# Binding a Strand of an Alpha/Beta Hydrolase Fold Protein

A beta strand poses two chemical problems for a binder. Its backbone needs hydrogen-bond partners in the proper register, while its side chains, here both hydrophobic and polar, need neighbors of matching shape and character. The target is an alpha/beta hydrolase fold-3 domain-containing protein from malvids, and the binder is a 64-residue miniprotein. All complexes are computer models, and all binding outcomes are predictions drawn from them.

Target sequence: MEEASERITQHFSTVLLINKDGHVDRFMGTDTVPPSVDPASSVLSKDVVVSTEPAISVRLYLPNNPPPSSLKLPVLVYFHGGGFIIETTASPTYHNYLSALAPEARVIIVSVEYRLAPEHPLPAAYDDSWAAIKWVRAHFQGLGDEEWLNDHADLTRVYFGGDSAGRTLLTTWDFDTGSVLFLPPLLS

Starting design: MSEEEKEKRRENGKKLKEIAESGKPITIEEALELVKRYDGNLLLSIDSKGRLYPAKEYYELFFQ

Backbone model:
């Protein structure tokens, strides 16, 4: 009986404790890697504040092999996974993955730091992610001040990607396929 | 703590353990409701597909 249940192997990792007072202790997704500032690296990265209230930020990745020039690159807006409860843009898994992806694919990456549950229940992650998309779009309209986007991004070619919970976020918005920078209005 | 409160905590612990043993995934909203309803801490596990479960081994240690 117990032997039969053990043959149905499902890998589980303890992720967080919700205390009865509402405090949350996380055991996974808490490690961080700083952005790359090494000028010899194939990729540069930095953290940029999108909003202070609510607190929304992104980690940008800019290919550096060859170094940035006036030749514009497409943009990938990326939404990390973790069930809406763990991981960040700074998590080693996502930072290392995107650090390799940006120079290999020759794209600028905008990795979105959306707020996590349970401290910020859904739809906070959706709202934050939409705000980041609008922030990118503002640069196409000439209204953004982020120089990596202004100087190096071809904002007529914006793509969206994500895994796990990040992919679920993508199903919320009606994106055109391919390279169109059209985003649906939040208030329609 | 009164004897009545101690009994209620034991019953709540048993119910949380039963839910954990069901092997059914839950949402984070459901997890928050379980914490409130049963007045207890809730340890969560995640599988390779990102689905959340009450952690069985944690309840076995803390609600015996």
């Amino acid at each position: 009986m117990e032997e039969a249940s053990e043959r149905i192997t499902q890998h589980f990792s303890t992720v967080l404790l919700i205390n009865k007072d509402g405090h949350v202790d996380r055991f996974m997704g808490t490690d961080t890697v700083p952005p790359s500032v090494d000028p010899a690296s194939s990729v540069l990265s930095k953290d940029v504040v999108v909003s202070t209230e609510p607190a929304i930020s992104v980690r940008l990745y800019l290919p550096n092999n060859p170094p940035p020039s006036s030749l514009k690159l497409p943009v990938l807006v990326y939404f990390h996974g973790g069930g809406f409860i763990i991981e960040t843009t700074a998590s080693p898994t996502y930072h290392n993955y995107l650090s390799a992806l940006a120079p290999e694919a020759r794209v600028i990456i905008v990795s979105v730091e959306y707020r996590l549950a349970p401290e910020h229940p859904l739809p906070a992650a959706y709202d934050d992610s939409w705000a980041a998309i609008k922030w990118v779009r503002a640069h196409f309209q000439g209204l953004g001040d982020e120089e990596w986007l202004n100087d190096h991004a071809d904002l007529t070619r914006v793509y969206f990607g994500g895994d796990s919970a990040g992919r679920t976020l993508l199903t919320t918005w009606d994106f055109d396929t391919g390279s169109v920078l059209f985003l649906p209005p939040l208030l329609s | 703590m009164s004897e009545e409160e101690k009994e209620k905590r034991r019953e709540n612990g048993k119910k949380l353990k039963e839910i954990a043993e069901s092997g059914k995934p839950i949402t984070i909203e459901e997890a928050l409701e379980l914490v409130k309803r049963y007045d207890g801490n809730l340890l969560l596990s995640i599988d390779s597909k990102g689905r959340l479960y009450p952690a069985k081994e944690y309840y076995e240690l803390f609600f015996q």

The binder's first strand pairs with the target strand running from Ser13 to Asn19, making backbone hydrogen bonds through Leu42, Leu44 and Ile46. Its second helix and second strand cover neighboring target residues, including Phe12, Ile85 and Pro118. Each trial is compared with the working design, the best one so far.

## Trial 1: Tyr58Leu

Tyr58Leu is predicted to impair binding. Tyr58, in the binder's third helix, has no stable contact with the target, yet the variant cannot be placed with confidence. The contacts do not explain this, although the ring may support the binder's own fold. Tyrosine stays.

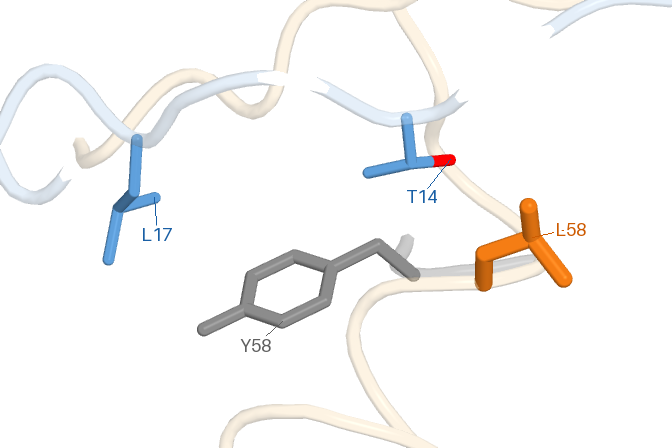
Tyr58Leu near target Thr14 and Leu17, with the old side chain gray, the new one orange and target residues blue. Dashes in these pictures mark polar contacts in a single prediction; a bond that most other predictions lack is treated as absent in the text.

## Trial 2: Ser45Asp

Ser45Asp is predicted to stabilize the complex greatly. Ser45, in the pairing strand, only grazes target residues Phe12 through Val15. Aspartate packs against Phe12 and Ser13 and hydrogen-bonds to Thr14, and the binder's Arg9 no longer lies near the like charge of target Lys20. The short carboxylate side chain probably has just the reach to engage Thr14 without disturbing the strands. This variant becomes the working design.

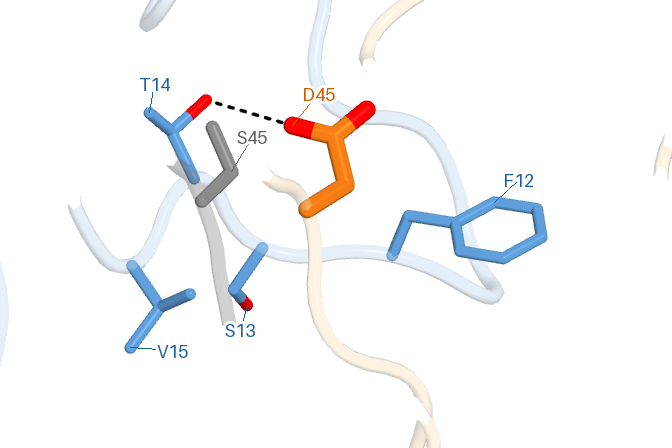
Ser45Asp with target Phe12, Ser13, Thr14 and Val15.

## Trial 3: Leu43Phe/Leu44Phe/Asp45Glu/Glu57Gln

With Leu43Phe/Leu44Phe/Asp45Glu/Glu57Gln, computed binding goes down sharply, and no reliable arrangement emerges. In the working design, Leu43 rests on target Thr14, Leu17 and Phe27, Leu44 on Leu16, and Asp45 bonds to Thr14. Glu57 lies off the interface. Enlarging three consecutive strand residues may crowd the pairing, but no single change can be blamed. None is kept.

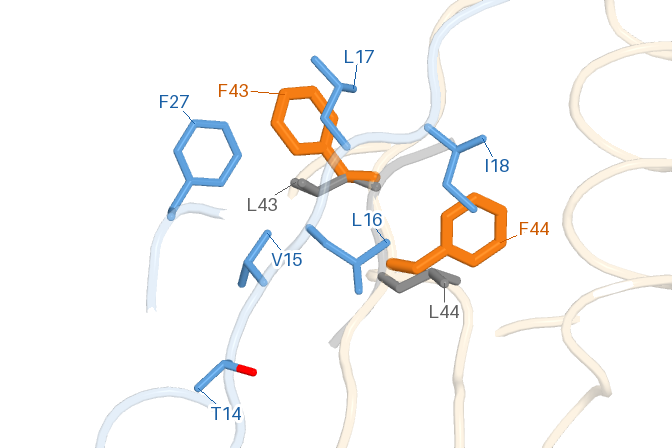
Leu43Phe and Leu44Phe with target Thr14 through Ile18 and Phe27.

## Trial 4: Asn41Glu/Asp45Lys/Ile46Tyr/Asp47Ile

The calculation strongly disfavors Asn41Glu/Asp45Lys/Ile46Tyr/Asp47Ile, which yields no trustworthy complex. The set lengthens the residue bonding to the backbone of target Lys20, reverses the charge beside Thr14, puts a ring where isoleucine fits against Val15 and Met28, and removes a carboxylate beside Phe12. Any of these could be costly, and all are discarded.

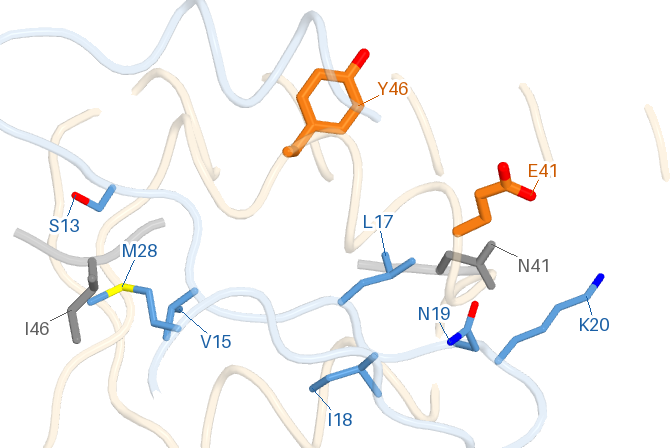
Asn41Glu and Ile46Tyr laid onto the earlier design's pose, with target residues including Val15, Asn19, Lys20 and Met28.

## Trial 5: Leu52Thr

Leu52Thr is predicted to destabilize the complex severely. Both residues, in the binder's second strand, touch target Ile85, but the smaller, more polar threonine probably covers it less well. The binder's Ile46 also shifts from target Met28 toward Gly82 and Ile85, and its Arg9 again approaches target Lys20. A contact can thus persist while the packing around it changes. Leucine is retained.

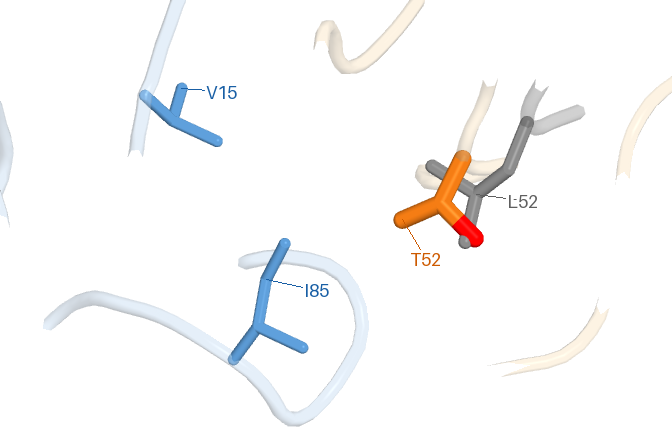
Leu52Thr with target Val15 and Ile85.

## Trial 6: Leu44Arg

Computed binding falls steeply with Leu44Arg, and the binder's position becomes uncertain. Leu44 lies midway along the pairing strand, making backbone hydrogen bonds to target Val15 and Leu16 and packing against Leu16. Arginine has the same backbone groups, so the likely trouble is a long, charged side chain in hydrophobic surroundings. The change is dropped.

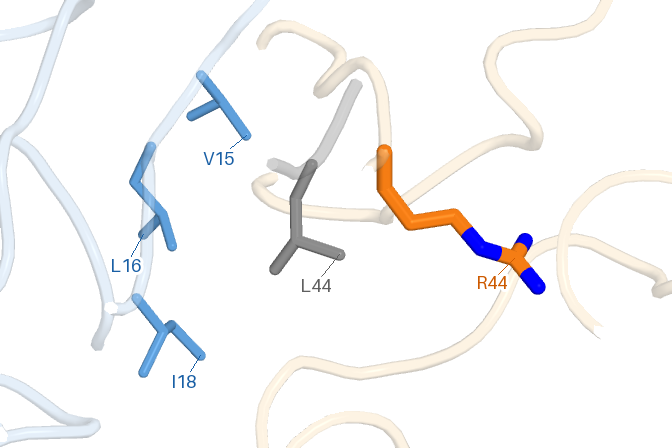
Leu44Arg laid onto the earlier design's pose, with target Val15, Leu16 and Ile18.

## Trial 7: Gly13Leu/Gly40Gln/Leu42Val/Ser48Glu

Gly13Leu/Gly40Gln/Leu42Val/Ser48Glu is predicted to improve binding. Val42 preserves the backbone bond to target Ile18. In the binder's loops, Gln40 skims target Lys20, and Glu48 brushes Thr9, Gln10 and His11, where serine reached only His11. Binder position 13 remains off the interface, and Leu43 loses contact with target Phe27.

These small differences do not explain the gain. Leucine suits a helix better than glycine does, and valine suits a strand, so the binder's fold may benefit. All four changes enter the working design.

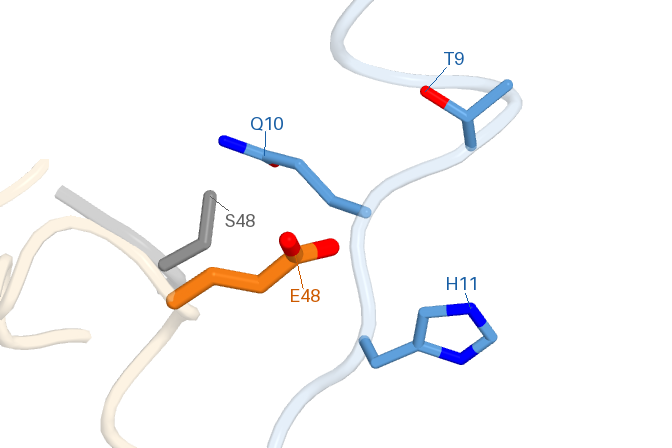
Ser48Glu with target Thr9, Gln10 and His11.

## Trial 8: Val35Ile/Leu44Val/Ile46Leu/Tyr53Phe

Val35Ile/Leu44Val/Ile46Leu/Tyr53Phe is disfavored by the calculation. Positions 35 and 53 keep their partners, and Val44 adds target Ile18 to its own. Leu46 retains its backbone bond but trades packing on target Ser13 and Met28 for Gly82 and Ile86, while the binder's Ile28 loses target Leu16. Even conservative substitutions can redistribute packing, which may account for the result. The working design stands.

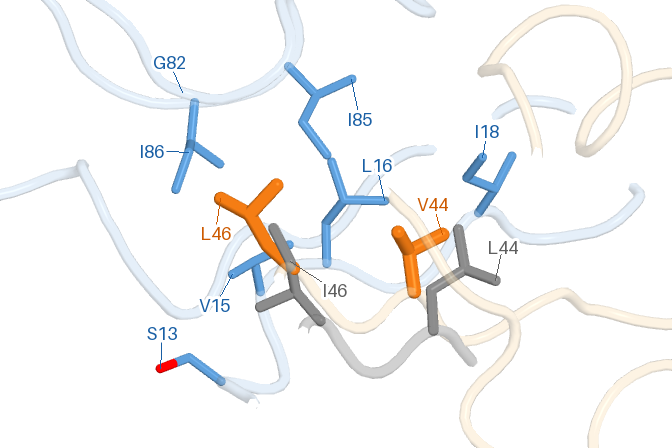
Leu44Val and Ile46Leu with target residues including Val15, Leu16, Ile18, Gly82 and Ile86.

## Trial 9: Arg37Lys

Arg37Lys leaves computed binding essentially unchanged. Neither side chain, in the binder's second helix, makes a lasting target contact, and the positive charge is conserved. Elsewhere, the binder's Glu48 settles against target His11 without evident benefit. Arginine stays.

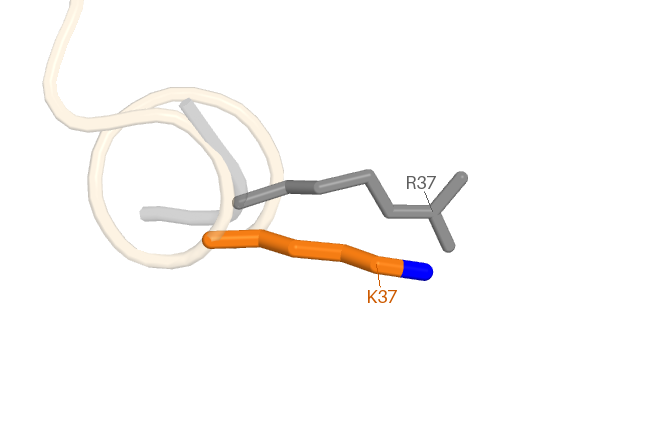
Arg37Lys, with no target residue close enough to be drawn.

## Trial 10: Ala31Leu/Leu32Val/Leu52Tyr/Tyr53Trp

A large loss of binding is predicted for Ala31Leu/Leu32Val/Leu52Tyr/Tyr53Trp, with no dependable placement of the binder. The set adds bulk beside target Ile18, shortens the leucine spanning Ile18 and Pro118, and enlarges the residues lying on Ile85 and Phe12. Both the helix and the second strand may fit less well, but their contributions cannot be separated. The set is rejected.

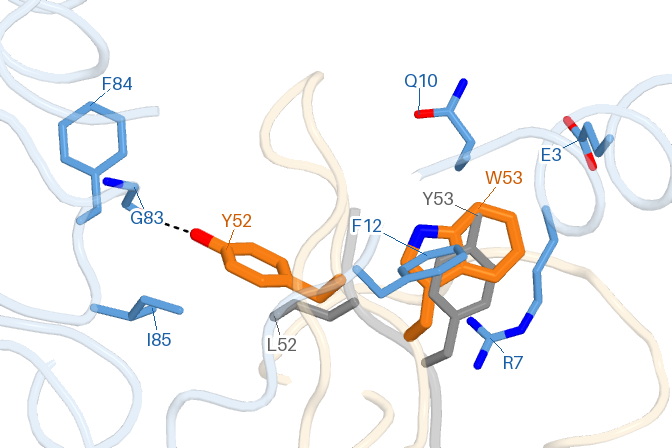
Leu52Tyr and Tyr53Trp with target residues including Gln10, Phe12, Phe84 and Ile85.

## Trial 11: Ile28Phe/Val42Phe/Glu48Gln/Tyr53Asn

Ile28Phe/Val42Phe/Glu48Gln/Tyr53Asn is predicted to impair binding greatly, leaving the complex poorly defined. The binder's Ile28 sits among target Leu16, Ile85 and Pro118, and its Val42 pairs with Ile18, so rings may be too large at either place. Asparagine also removes the aromatic partner of target Phe12, while Glu48Gln alters only a glancing contact. Nothing is carried forward.

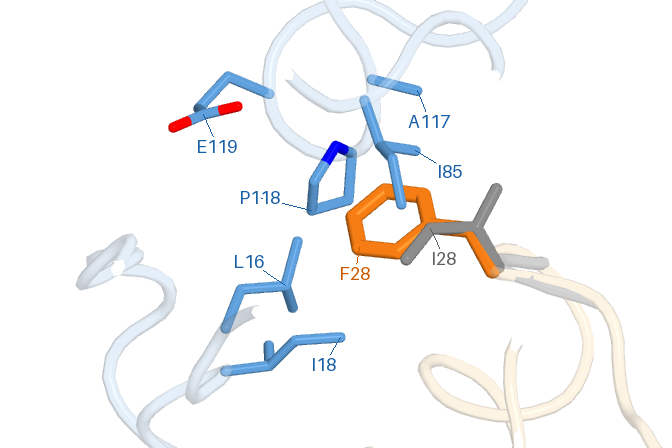
Ile28Phe laid onto the earlier design's pose, with target residues including Leu16, Ile85, Ala117 and Pro118.

## Trial 12: Ala55Asp

The calculation is about neutral toward Ala55Asp. This loop position goes from no regular contact to lightly touching target Thr14, and the binder's Asp47 and Glu48 pack on target Gln10 and His11. Such peripheral contacts apparently add little, and alanine remains.

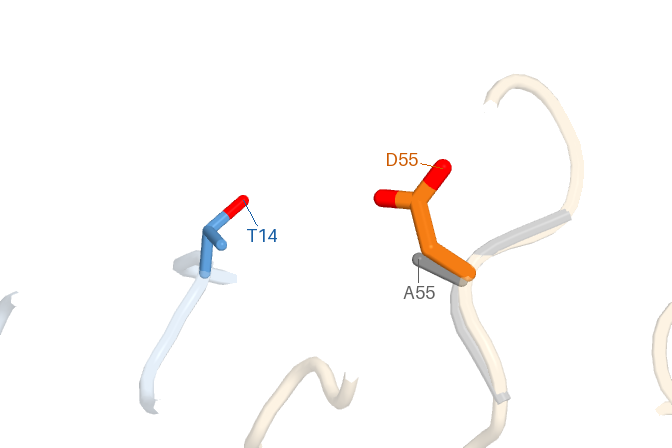
Ala55Asp with target Thr14.

## Trial 13: Asp39Asn/Leu43Trp/Leu52Ile/Tyr53Phe

Asp39Asn/Leu43Trp/Leu52Ile/Tyr53Phe is predicted to destabilize the complex substantially. Trp43 reaches target Phe27 as well as Thr14 and Leu17, Ile52 still meets Ile85, and position 39 still grazes Lys20. However, Phe53 no longer holds target Phe12, the binder's Ile28 loses Leu16, and Ile46 leaves target Met28 for Gly82.

That shift of position 46 also accompanies the poorer predictions in trials 5 and 8, so it may signal a less favorable seating, though it need not be the cause. The working design is unchanged.

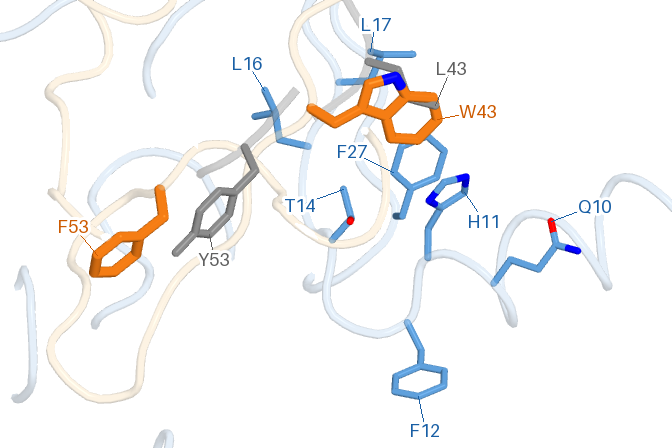
Leu43Trp and Tyr53Phe with target residues including Phe12, Thr14, Leu17 and Phe27.

## Trial 14: Asn41Ser

Computed binding holds about level with Asn41Ser. From the loop preceding the pairing strand, serine does what asparagine does, packing on target Asn19 and hydrogen-bonding to the backbone of Lys20. A small polar side chain seems sufficient here. Asparagine is kept.

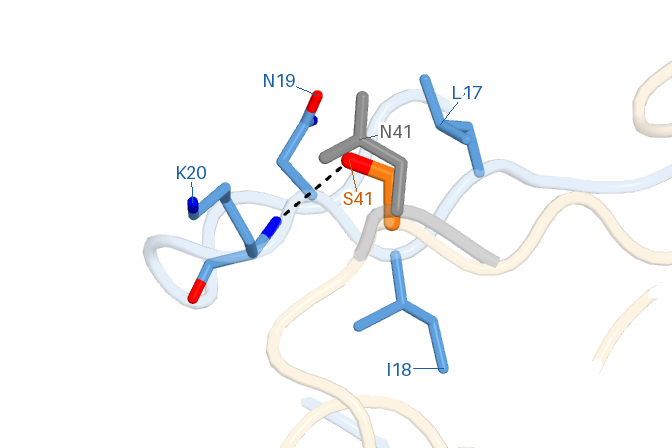
Asn41Ser with target Leu17, Ile18, Asn19 and Lys20.

## Trial 15: Ile28Trp/Asn41Trp/Glu48Trp/Tyr53Met

Ile28Trp/Asn41Trp/Glu48Trp/Tyr53Met is heavily disfavored by the calculation, which finds no convincing binding mode. Tryptophans replace the isoleucine packed among target Leu16, Ile85 and Pro118 and the polar residues near Lys20 and His11, while methionine replaces the ring on Phe12. Crowding is plausible, though no change is tested alone. All four are set aside.

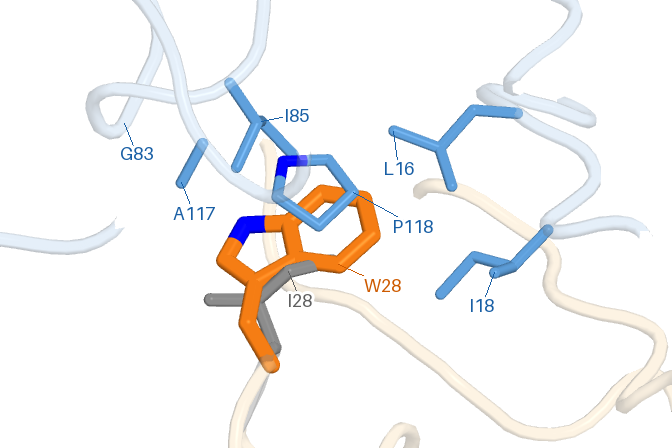
Ile28Trp laid onto the earlier design's pose, with target residues including Leu16, Ile18, Ile85 and Pro118.

## Trial 16: Asn41Asp/Pro54Leu/Leu61Glu/Phe62Lys

With Asn41Asp/Pro54Leu/Leu61Glu/Phe62Lys, computed binding goes up. Asp41 keeps the contact with target Asn19 and the bond to the Lys20 backbone, and its negative charge may complement that lysine. The binder's Glu48 now packs on target His11. The other three positions have no persistent target contact, but replacing a strand proline and making the third helix more polar could help the binder itself. The credit cannot be divided, and all four changes are adopted.

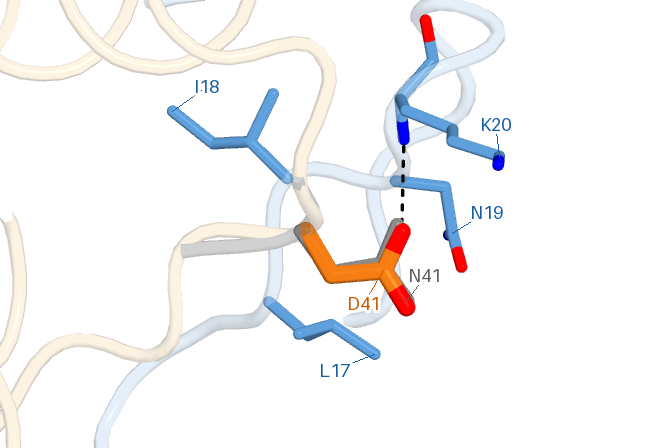
Asn41Asp with target Leu17, Ile18, Asn19 and Lys20.

## The resulting design

The best design combines the changes of trials 2, 7 and 16. It is predicted to bind far better than the starting design, and its interface is modeled with confidence, although the binder's Lys56 lies near the like charge of target Arg7.

Final design: MSEEEKEKRRENLKKLKEIAESGKPITIEEALELVKRYDQDVLLDIDEKGRLYLAKEYYEEKFQ

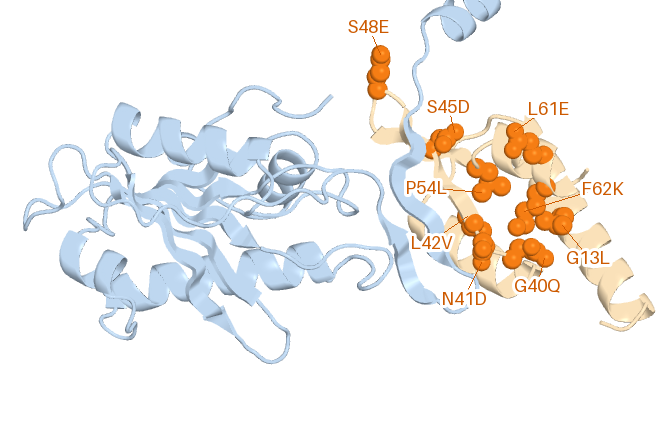
The whole final complex, with the target pale blue, the binder pale orange and side chains that differ from the start as orange spheres.

## What this target asks of a binder

The predictions favor a strand that pairs through binder positions 42, 44 and 46 with target Ile18, Leu16, Val15 and Ser13. Its nonpolar side chains are aliphatic and of moderate size: Val42, Leu43, Leu44 and Ile46. Aspartate at 45, bonding to target Thr14, is the clearest single gain. Position 41 suits a small polar residue that can reach the backbone of target Lys20, and Asp47 supplies a hydrogen bond to Gln10.

Around the strand, the favored designs keep Ile28, Leu32 and Val35 over the surface formed by target Leu16, Ile18, Ile85 and Pro118, with Leu52 on Ile85 and Tyr53 on Phe12. They also keep Tyr58, despite its lack of steady target contact.

The calculations argue most directly against arginine at binder position 44, threonine at 52 and leucine at 58. They also disfavor larger aromatic residues in the packed interface, though that evidence comes only from combined changes. Overall, they favor a close fit and a well-placed polar partner over added bulk or additional light contacts.